Designing a nanobody against a bacterial polyketide cyclase

This site on a bacterial polyketide cyclase poses the problem of covering an oily, uneven surface. Leucines and tryptophans line a helical stretch and its neighbouring loops, with a more polar strand to one side. A binder has to shield those side chains from water without crowding them or burying polar groups that have no partner. All structures and outcomes here come from computational prediction, and real binding may differ.

Target sequence: MIEIDESCEVRASAQVLWQVITDFDRYADWNPFVIACAADLREGQPIDMKVQLFKHFAQPQRETIFEVNPGVAFRYGLGPGRLGALSSLRSHEVQPRGSDQSLYRSHFRLTGWLAPLTKVWLGQRLEHGFRAMTQALVTQAEALPPPLEPRP

Starting nanobody: QVQLQQSGGGLVQAGGSLRLSCAASGRTSSIDAMGWFRQAPGKEREFVGGIILITDLTTYADSVRGRFTISRDDAKATVYLQMNSLKPEDTAVYYCATATFVFGGGPFSVEFIWGQGTQVTVSS

Backbone model:
């Protein structure tokens, strides 16, 4: 089993953080790990990614959206594969901490009888990539202005 | 290409033992893991146990844990399934399979190559 958890405070509202993480068409602008993404954020729909696990090649990856809690969390992964070999879950969660503060939580779990092989081959690359994505997400969210309101 | 040739199997009384063999030939250096699977009549093929070759880490299904042991002989490119304390419920065709990561298919894409199957029958 592989399990990777990250948590960090963000100087942006949960609403802004949610908007950044779910604006999949904009991932190429900020995300060093998932360098392209396309999805309709609804349960059962595919999420198509290009994942930069290797220096010279971003790998295509199609997964399935398992759960959407709008403004709060979404989860996706590979369901139970052929004969229990690999199954994955990736979760993104935003939590309010005040008007301009939030907590970001990222969770990744990989299970199946081949998971130990994936850990040996890709474990450090996955940890590095998830960390880089988290740091870039925080930077992107903190750089955005507060939600605009009409001025009188 | 990788080819898998299975041997062993047969008829045994409950409580007995058998050892199955799975010999790989061809491009064996590309094999990352070997798995054992079984299929009883009228049922789906199920995972029995597997070994990660670089680490020798073994994993077993709960139904066989403590009774079955996977081992290997690198010189012969062969993986074994030692089956002890056999029960009538263990009656099935047993398959070995390689597992190899597939280039260009994503980081979790895996291909299986199957052996021909070996009948194991456990009489009560």
């Amino acid at each position: 089993m592989i399990e990777i958890d990250e948590s960090c405070e963000v100087r942006a509202s949960a609403q802004v953080l949610w908007q950044v993480i779910t604006d999949f068409d904009r991932y190429a602008d900020w995300n060093p790990f998932v360098i392209a993404c396309a999805a309709d954020l609804r349960e059962g729909q595919p999420i198509d990614m290009k994942v930069q696990l290797f220096k010279h090649f971003a790998q295509p990856q199609r997964e399935t959206i398992f759960e959407v809690n709008p403004g709060v969390a979404f989860r996706y992964g590979l369901g139970p594969g052929r004969l229990g070999a690999l199954s994955s879950l990736r979760s993104h969660e935003v939590q309010p901490r005040g008007s301009d503060q939030s907590l970001y939580r990222s969770h990744f779990r990989l299970t199946g009888w081949l998971a130990p092989l994936t850990k040996v081959w890709l474990g450090q690359r996955l940890e590095h990539g998830f960390r880089a994505m988290t740091q870039a997400l925080v930077t992107q969210a903190e750089a955005l202005p507060p939600p605009l309101e009409p001025r009188p | 290409q990788v080819q898998l040739q299975q041997s062993g199997g047969g008829l045994v009384q409950a409580g007995g033992s058998l050892r199955l063999s799975c010999a790989a030939s061809g491009r064996t250096s590309s094999i990352d893991a070997m798995g054992w699977f079984r299929q009883a009549p009228g049922k789906e093929r199920e995972f029995v146990g597997g070994i990660i070759l670089i680490t020798d880490l073994t994993t077993y299904a709960d139904s066989v844990r403590g009774r079955f042991t996977i081992s290997r002989d690198d010189a012969k490119a062969t993986v074994y399934l030692q089956m002890n304390s056999l029960k009538p419920e263990d009656t099935a065709v047993y398959y070995c399979a390689t597992a190899t990561f597939v280039f260009g298919g994503g980081p979790f894409s895996v291909e299986f190559i199957w052996g021909q199957g070996t009948q194991v029958t456990v009489s009560s």

Residues are numbered sequentially along each chain, without an antibody numbering scheme. Every swap is in the binder, and each mutant is built on and compared with the baseline, the best design up to that point.

I54→V in CDR2 yields a binder predicted to grip the target about as firmly as the baseline. The isoleucine rests against target V120, while the shorter valine only grazes target L117. That contact with V120 appears dispensable, and the baseline stays as it is.

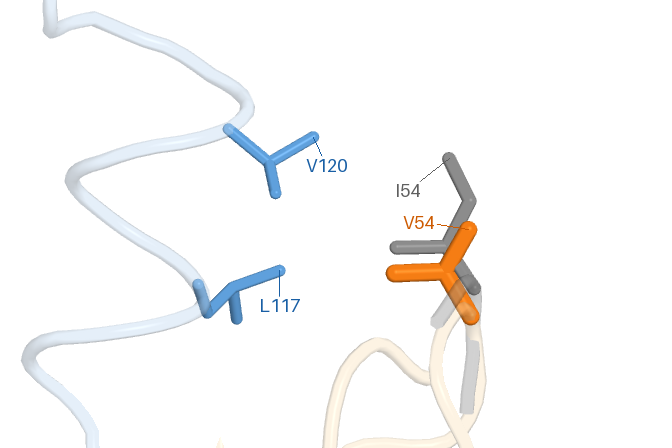
I54→V beside target L117 and V120, with the old side chain in gray, the new one in orange and target residues in blue. These views use one predicted model apiece and draw its polar contacts as dashes; the text follows the consensus of the predictions, so the two can differ.

The A33→F swap in CDR1 compromises predicted affinity. Alanine sits against target W113, and phenylalanine keeps that contact and adds target L114. However, binder I52, I54 and T59 lose their contacts with target L114, V120 and W113, respectively. The ring probably takes up room that CDR2 needs to settle onto the target, and A33 remains.

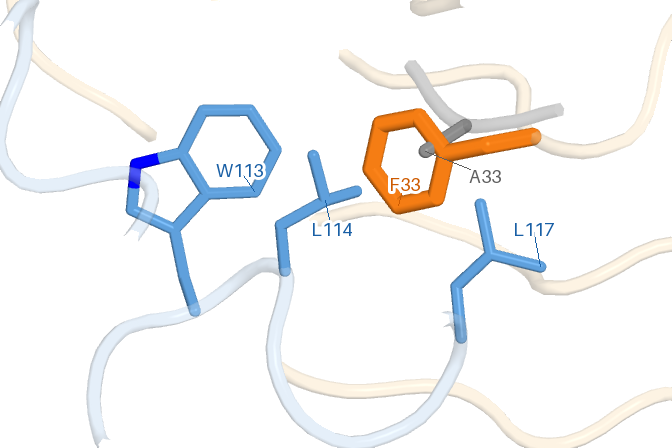
A33→F with target W113, L114 and L117.

Modelled with the target, the CDR2 mutant carrying L57→F and T59→G is seemingly a weaker binder. Phenylalanine meets target P116 as leucine does, but glycine gives up the threonine's contact with target W113. Uncovering the tryptophan is a plausible cost, though the pair cannot be separated. Neither swap is kept.

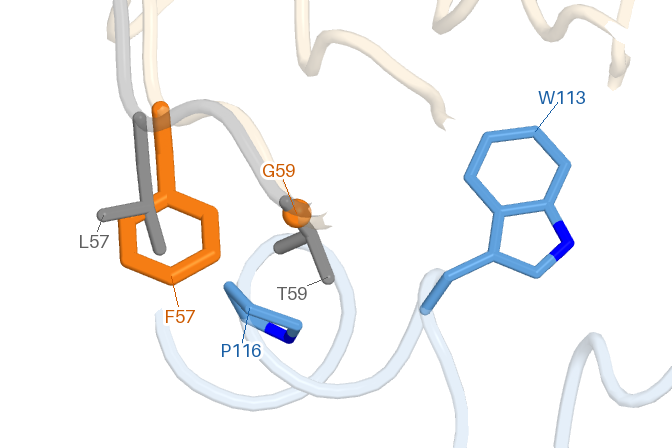
L57→F and T59→G with target W113 and P116.

For F108→R in CDR3, the expected change in binding is negligible. The binder's phenylalanine nestles among target L78, F108, L110 and T118, whereas arginine finds no lasting partner. Binder P107 also leaves target L53, while binder F103 picks up target L122. That gain may compensate, but the contacts do not really explain why losing so much packing costs so little. The phenylalanine stays.

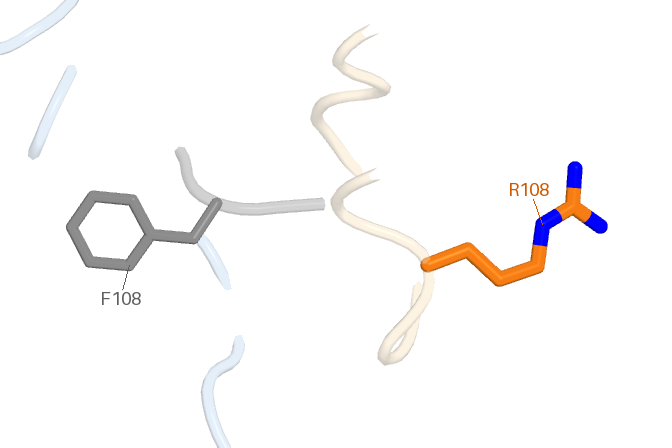
F108→R with the old binder superimposed on the new pose and no target residue near enough to draw.

With L57→I in CDR2 and F103→L in CDR3, the complex is predicted to bind more tightly than the baseline. Position 57 touches target P116 before and after, and neither side chain at 103 holds a steady contact. The visible gain is at binder I52, which now also reaches target W113 and P116. CDR2 may sit more snugly, although neither swap can take the credit alone. Both enter the baseline.

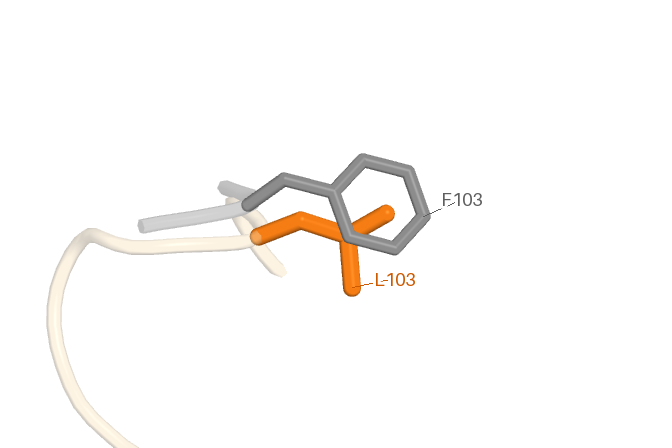
F103→L, with no target residue near enough to draw.

F112→Y in CDR3 gives a binder expected to hold the target more firmly. In the baseline, the phenylalanine leans on target L83. Tyrosine keeps that contact, lies against target R82 and W113, and forms hydrogen bonds to the R82 backbone and to W113. The added hydroxyl seems to suit a spot where polar partners border an oily surface. Y112 is carried forward.

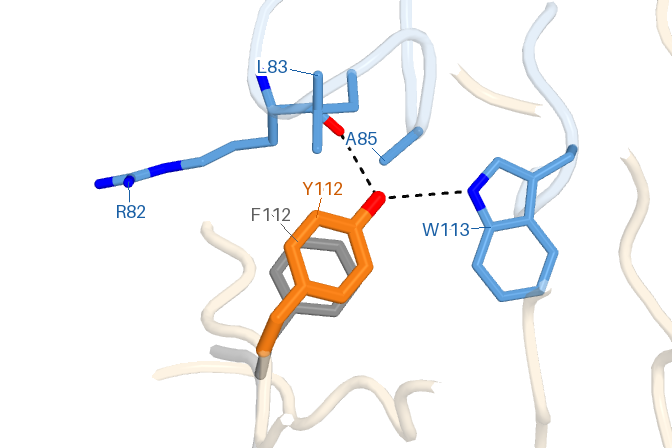
F112→Y with target R82, L83, A85 and W113.

Combining G35→L in CDR1 with Y112→L severely compromises predicted affinity. Leucine 35 presses on target W113, which glycine only brushes. Leucine 112 also touches W113, but loses the tyrosine's hydrogen bonds and its contacts with target R82 and L83. Binder A33, I52 and I54 lose contacts too, while binder T55 and T59 find target V120 and P116, suggesting a shifted fit. Crowding at 35, the missing tyrosine or both could be responsible, and the pair is dropped.

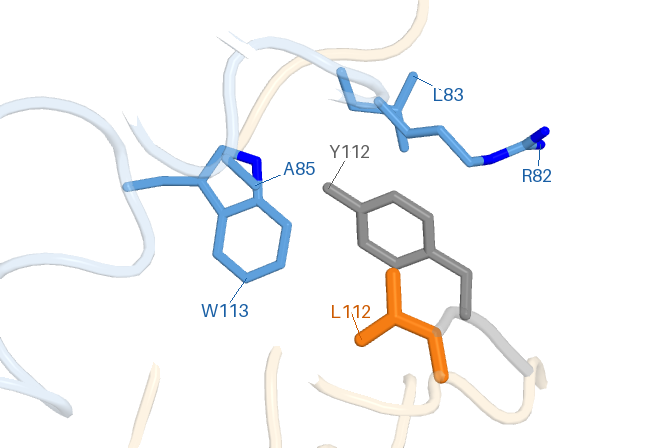
Y112→L with target R82, L83, A85 and W113.

The Y112→Q mutant is, in the model, a far weaker binder. Glutamine still hydrogen-bonds to target W113 and finds target A85 and its backbone, but it abandons R82 and L83. Binder I52 and I54 lose target P116 and V120, although binder F101 and F108 gain target L114 and L126. Hydrogen bonding alone apparently cannot replace an aromatic ring that also spans this loop. Y112 stays.

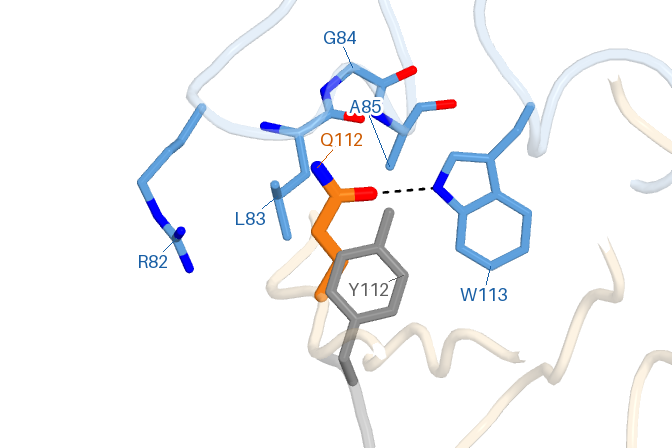
Y112→Q with target R82, L83, G84, A85 and W113.

For F101→L together with G105→R, both in CDR3, the prediction is an increase in binding. Phenylalanine 101 touches target L86 and L117, while leucine lies along the helix at L117 and T118. Glycine 105 skims target P60, and arginine only skims Q59 and P60, with no salt bridge evident. Binder V110 also gains target A85. The smaller leucine may fit the helix better, but its effect is not isolated. Both swaps join the baseline.

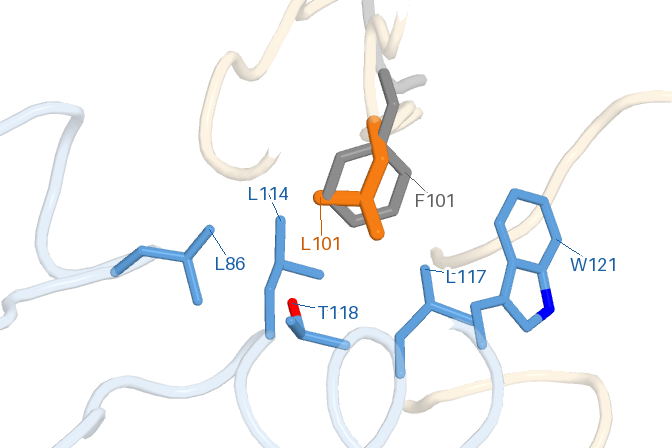
F101→L with target L86, L114, L117, T118 and W121.

The complex carrying G106→A in CDR3 is computed to bind about as tightly as the baseline. Alanine turns glycine's light touch on the strand into packing against target P60 and Q61. The backbones of binder G104 and R105 hydrogen-bond to target Q59, and binder E44 meets target R82. Meanwhile binder L101, F108 and V110 lose target T118, L78 and A85, respectively. Gains and losses appear to cancel, and glycine is retained.

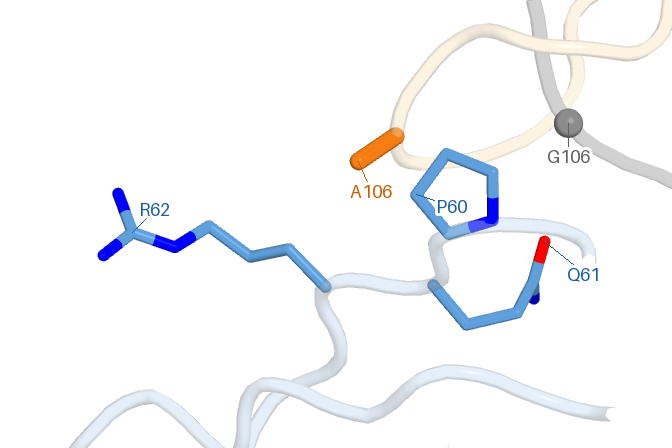
G106→A with target P60, Q61 and R62, the old binder superimposed on the new pose.

D32→W in CDR1 with R105→V yields a binder predicted to grip less firmly. Tryptophan touches the same target residues as aspartate, L117 and W121, and valine merely grazes target P60. Binder G104 gains a backbone hydrogen bond to target Q59, but binder L101 loses target L117 and binder F108 loses target L78. The large ring may compete with L101 for the helix, though removing the arginine could also matter. Neither swap is kept.

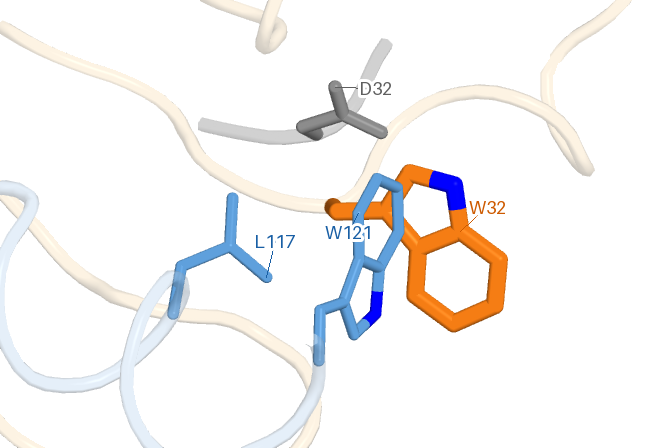
D32→W with target L117 and W121.

The T59→Q swap leaves predicted affinity essentially intact. The binder's glutamine lies against target W113 just as threonine does, so this position seems to accept polar side chains of different lengths. The baseline keeps threonine.

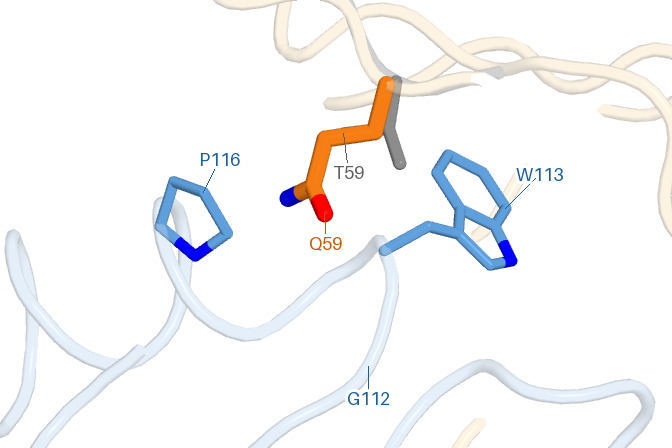
T59→Q with target G112, W113 and P116.

The mutant with I54→W and T59→G looks like a weaker binder when modelled. Tryptophan loses the isoleucine's contact with target V120 and finds no steady replacement, and glycine again leaves target W113. Binder V110 loses target A85, while binder G104 gains a backbone hydrogen bond to target Q59. Both mutants containing G59 fare worse, which casts suspicion on it without isolating it. The baseline is unchanged.

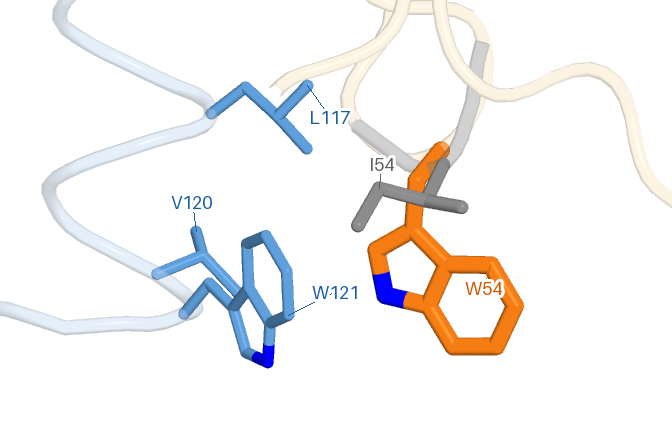
I54→W with target L117, V120 and W121.

For A33→I, the expected change is a large decrease in binding. Isoleucine extends alanine's contact with target W113 to L114 and L117, and CDR3 gains contacts with target Q59. Yet binder I52, I57 and T59 lose target L114, P116 and W113, respectively. As with phenylalanine here, added bulk seems to push CDR2 out of place. Alanine stays.

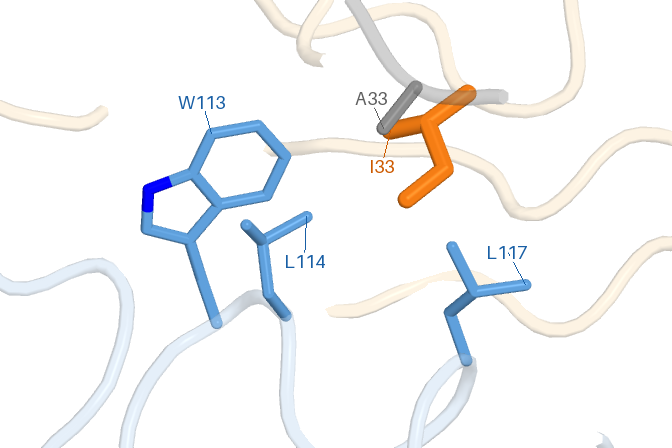
A33→I with target W113, L114 and L117.

With V102→D in CDR3, the complex is predicted to bind more tightly than the baseline. Neither residue makes a steady contact with the target, and the only gain is binder P107 reaching target Q59. Aspartate may suit a water-facing position or favour a useful loop shape, but the contacts leave the reason open. D102 is carried forward.

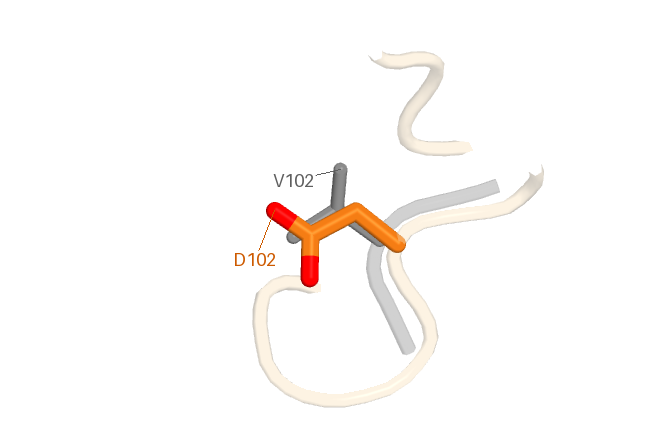
V102→D, with no target residue near enough to draw.

D32→S with P107→L gives a binder expected to hold on about as firmly as the baseline. Serine keeps the aspartate's contacts with target L117 and W121. Leucine keeps the proline's contacts with target L53, Q59 and Q61, adds target V51, and makes a backbone hydrogen bond to Q61. Binder L101 also reaches target L122. These additions bring no clear predicted benefit, and the pair is not adopted.

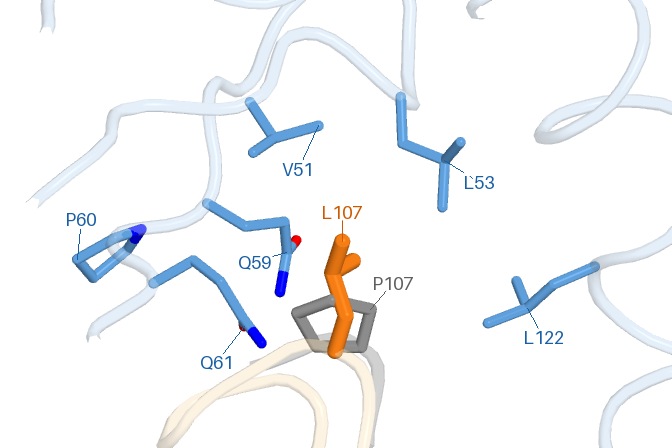
P107→L with target V51, L53, Q59, P60, Q61 and L122.

The P107→Q swap lowers predicted affinity. Where proline sits against target L53, Q59 and Q61, glutamine only skims the stretch from Q59 to R62. Binder F108 loses target F108 and L110 while gaining L122, and binder I52 loses target W113 as binder Y112 gains it. Since proline and leucine both reach L53, a nonpolar side chain probably helps to seat this part of CDR3. Proline stays.

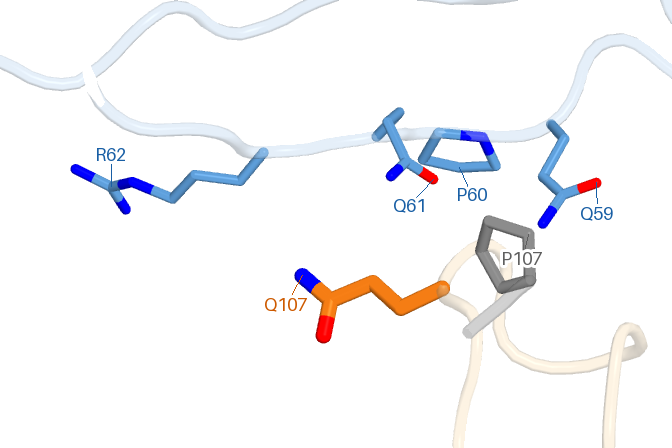
P107→Q with target Q59, P60, Q61 and R62, the old binder superimposed on the new pose.

The best design overall carries L57→I, F101→L, V102→D, F103→L, G105→R and F112→Y. It is predicted to bind far better than the starting nanobody, and its interface is modelled with confidence. In this model, binder L103 touches target L122 and makes a backbone hydrogen bond to target Q59. Binder Y112 shows only its contact with target L83, so its earlier hydrogen bonds are uncertain.

Final nanobody: QVQLQQSGGGLVQAGGSLRLSCAASGRTSSIDAMGWFRQAPGKEREFVGGIILITDITTYADSVRGRFTISRDDAKATVYLQMNSLKPEDTAVYYCATATLDLGRGPFSVEYIWGQGTQVTVSS

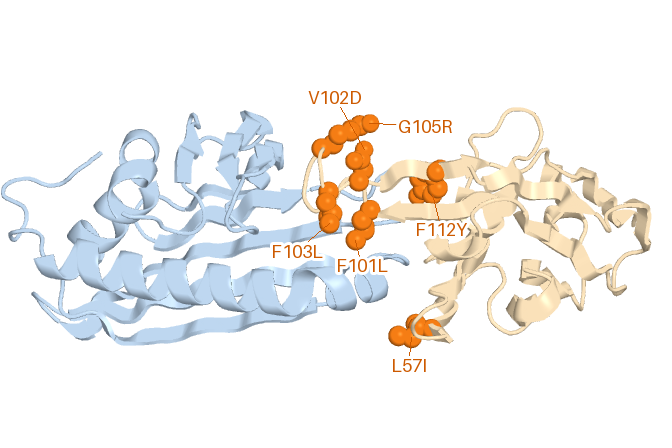
The whole final complex, with the target in pale blue, the binder in pale orange and side chains that differ from the start as orange spheres.

The predictions favor a binder that closely surrounds target W113 and follows the helix from L114 to W121. Binder A33, F37, F47, I52, T59 and A99 enclose the tryptophan, and aliphatic side chains at binder 52, 54, 57, 101 and 110 cover the helix. Position 33 does best small, 59 accepts threonine or glutamine, and 112 does best as tyrosine, beside target L83. Position 107 prefers a nonpolar residue that reaches target L53, and 102 favors aspartate over valine despite lacking a direct contact. Binder F108 fills an oily patch, though arginine there scarcely changes predicted binding.

The clearest things to avoid are bulk at binder 33 and glutamine at 107 or 112. Glycine at 59, leucine at 35 or 112, and tryptophan at 32 or 54 are also suspect, though each appears only alongside another swap. Extra contacts at one position bring no predicted advantage when they cost the neighbouring residues theirs.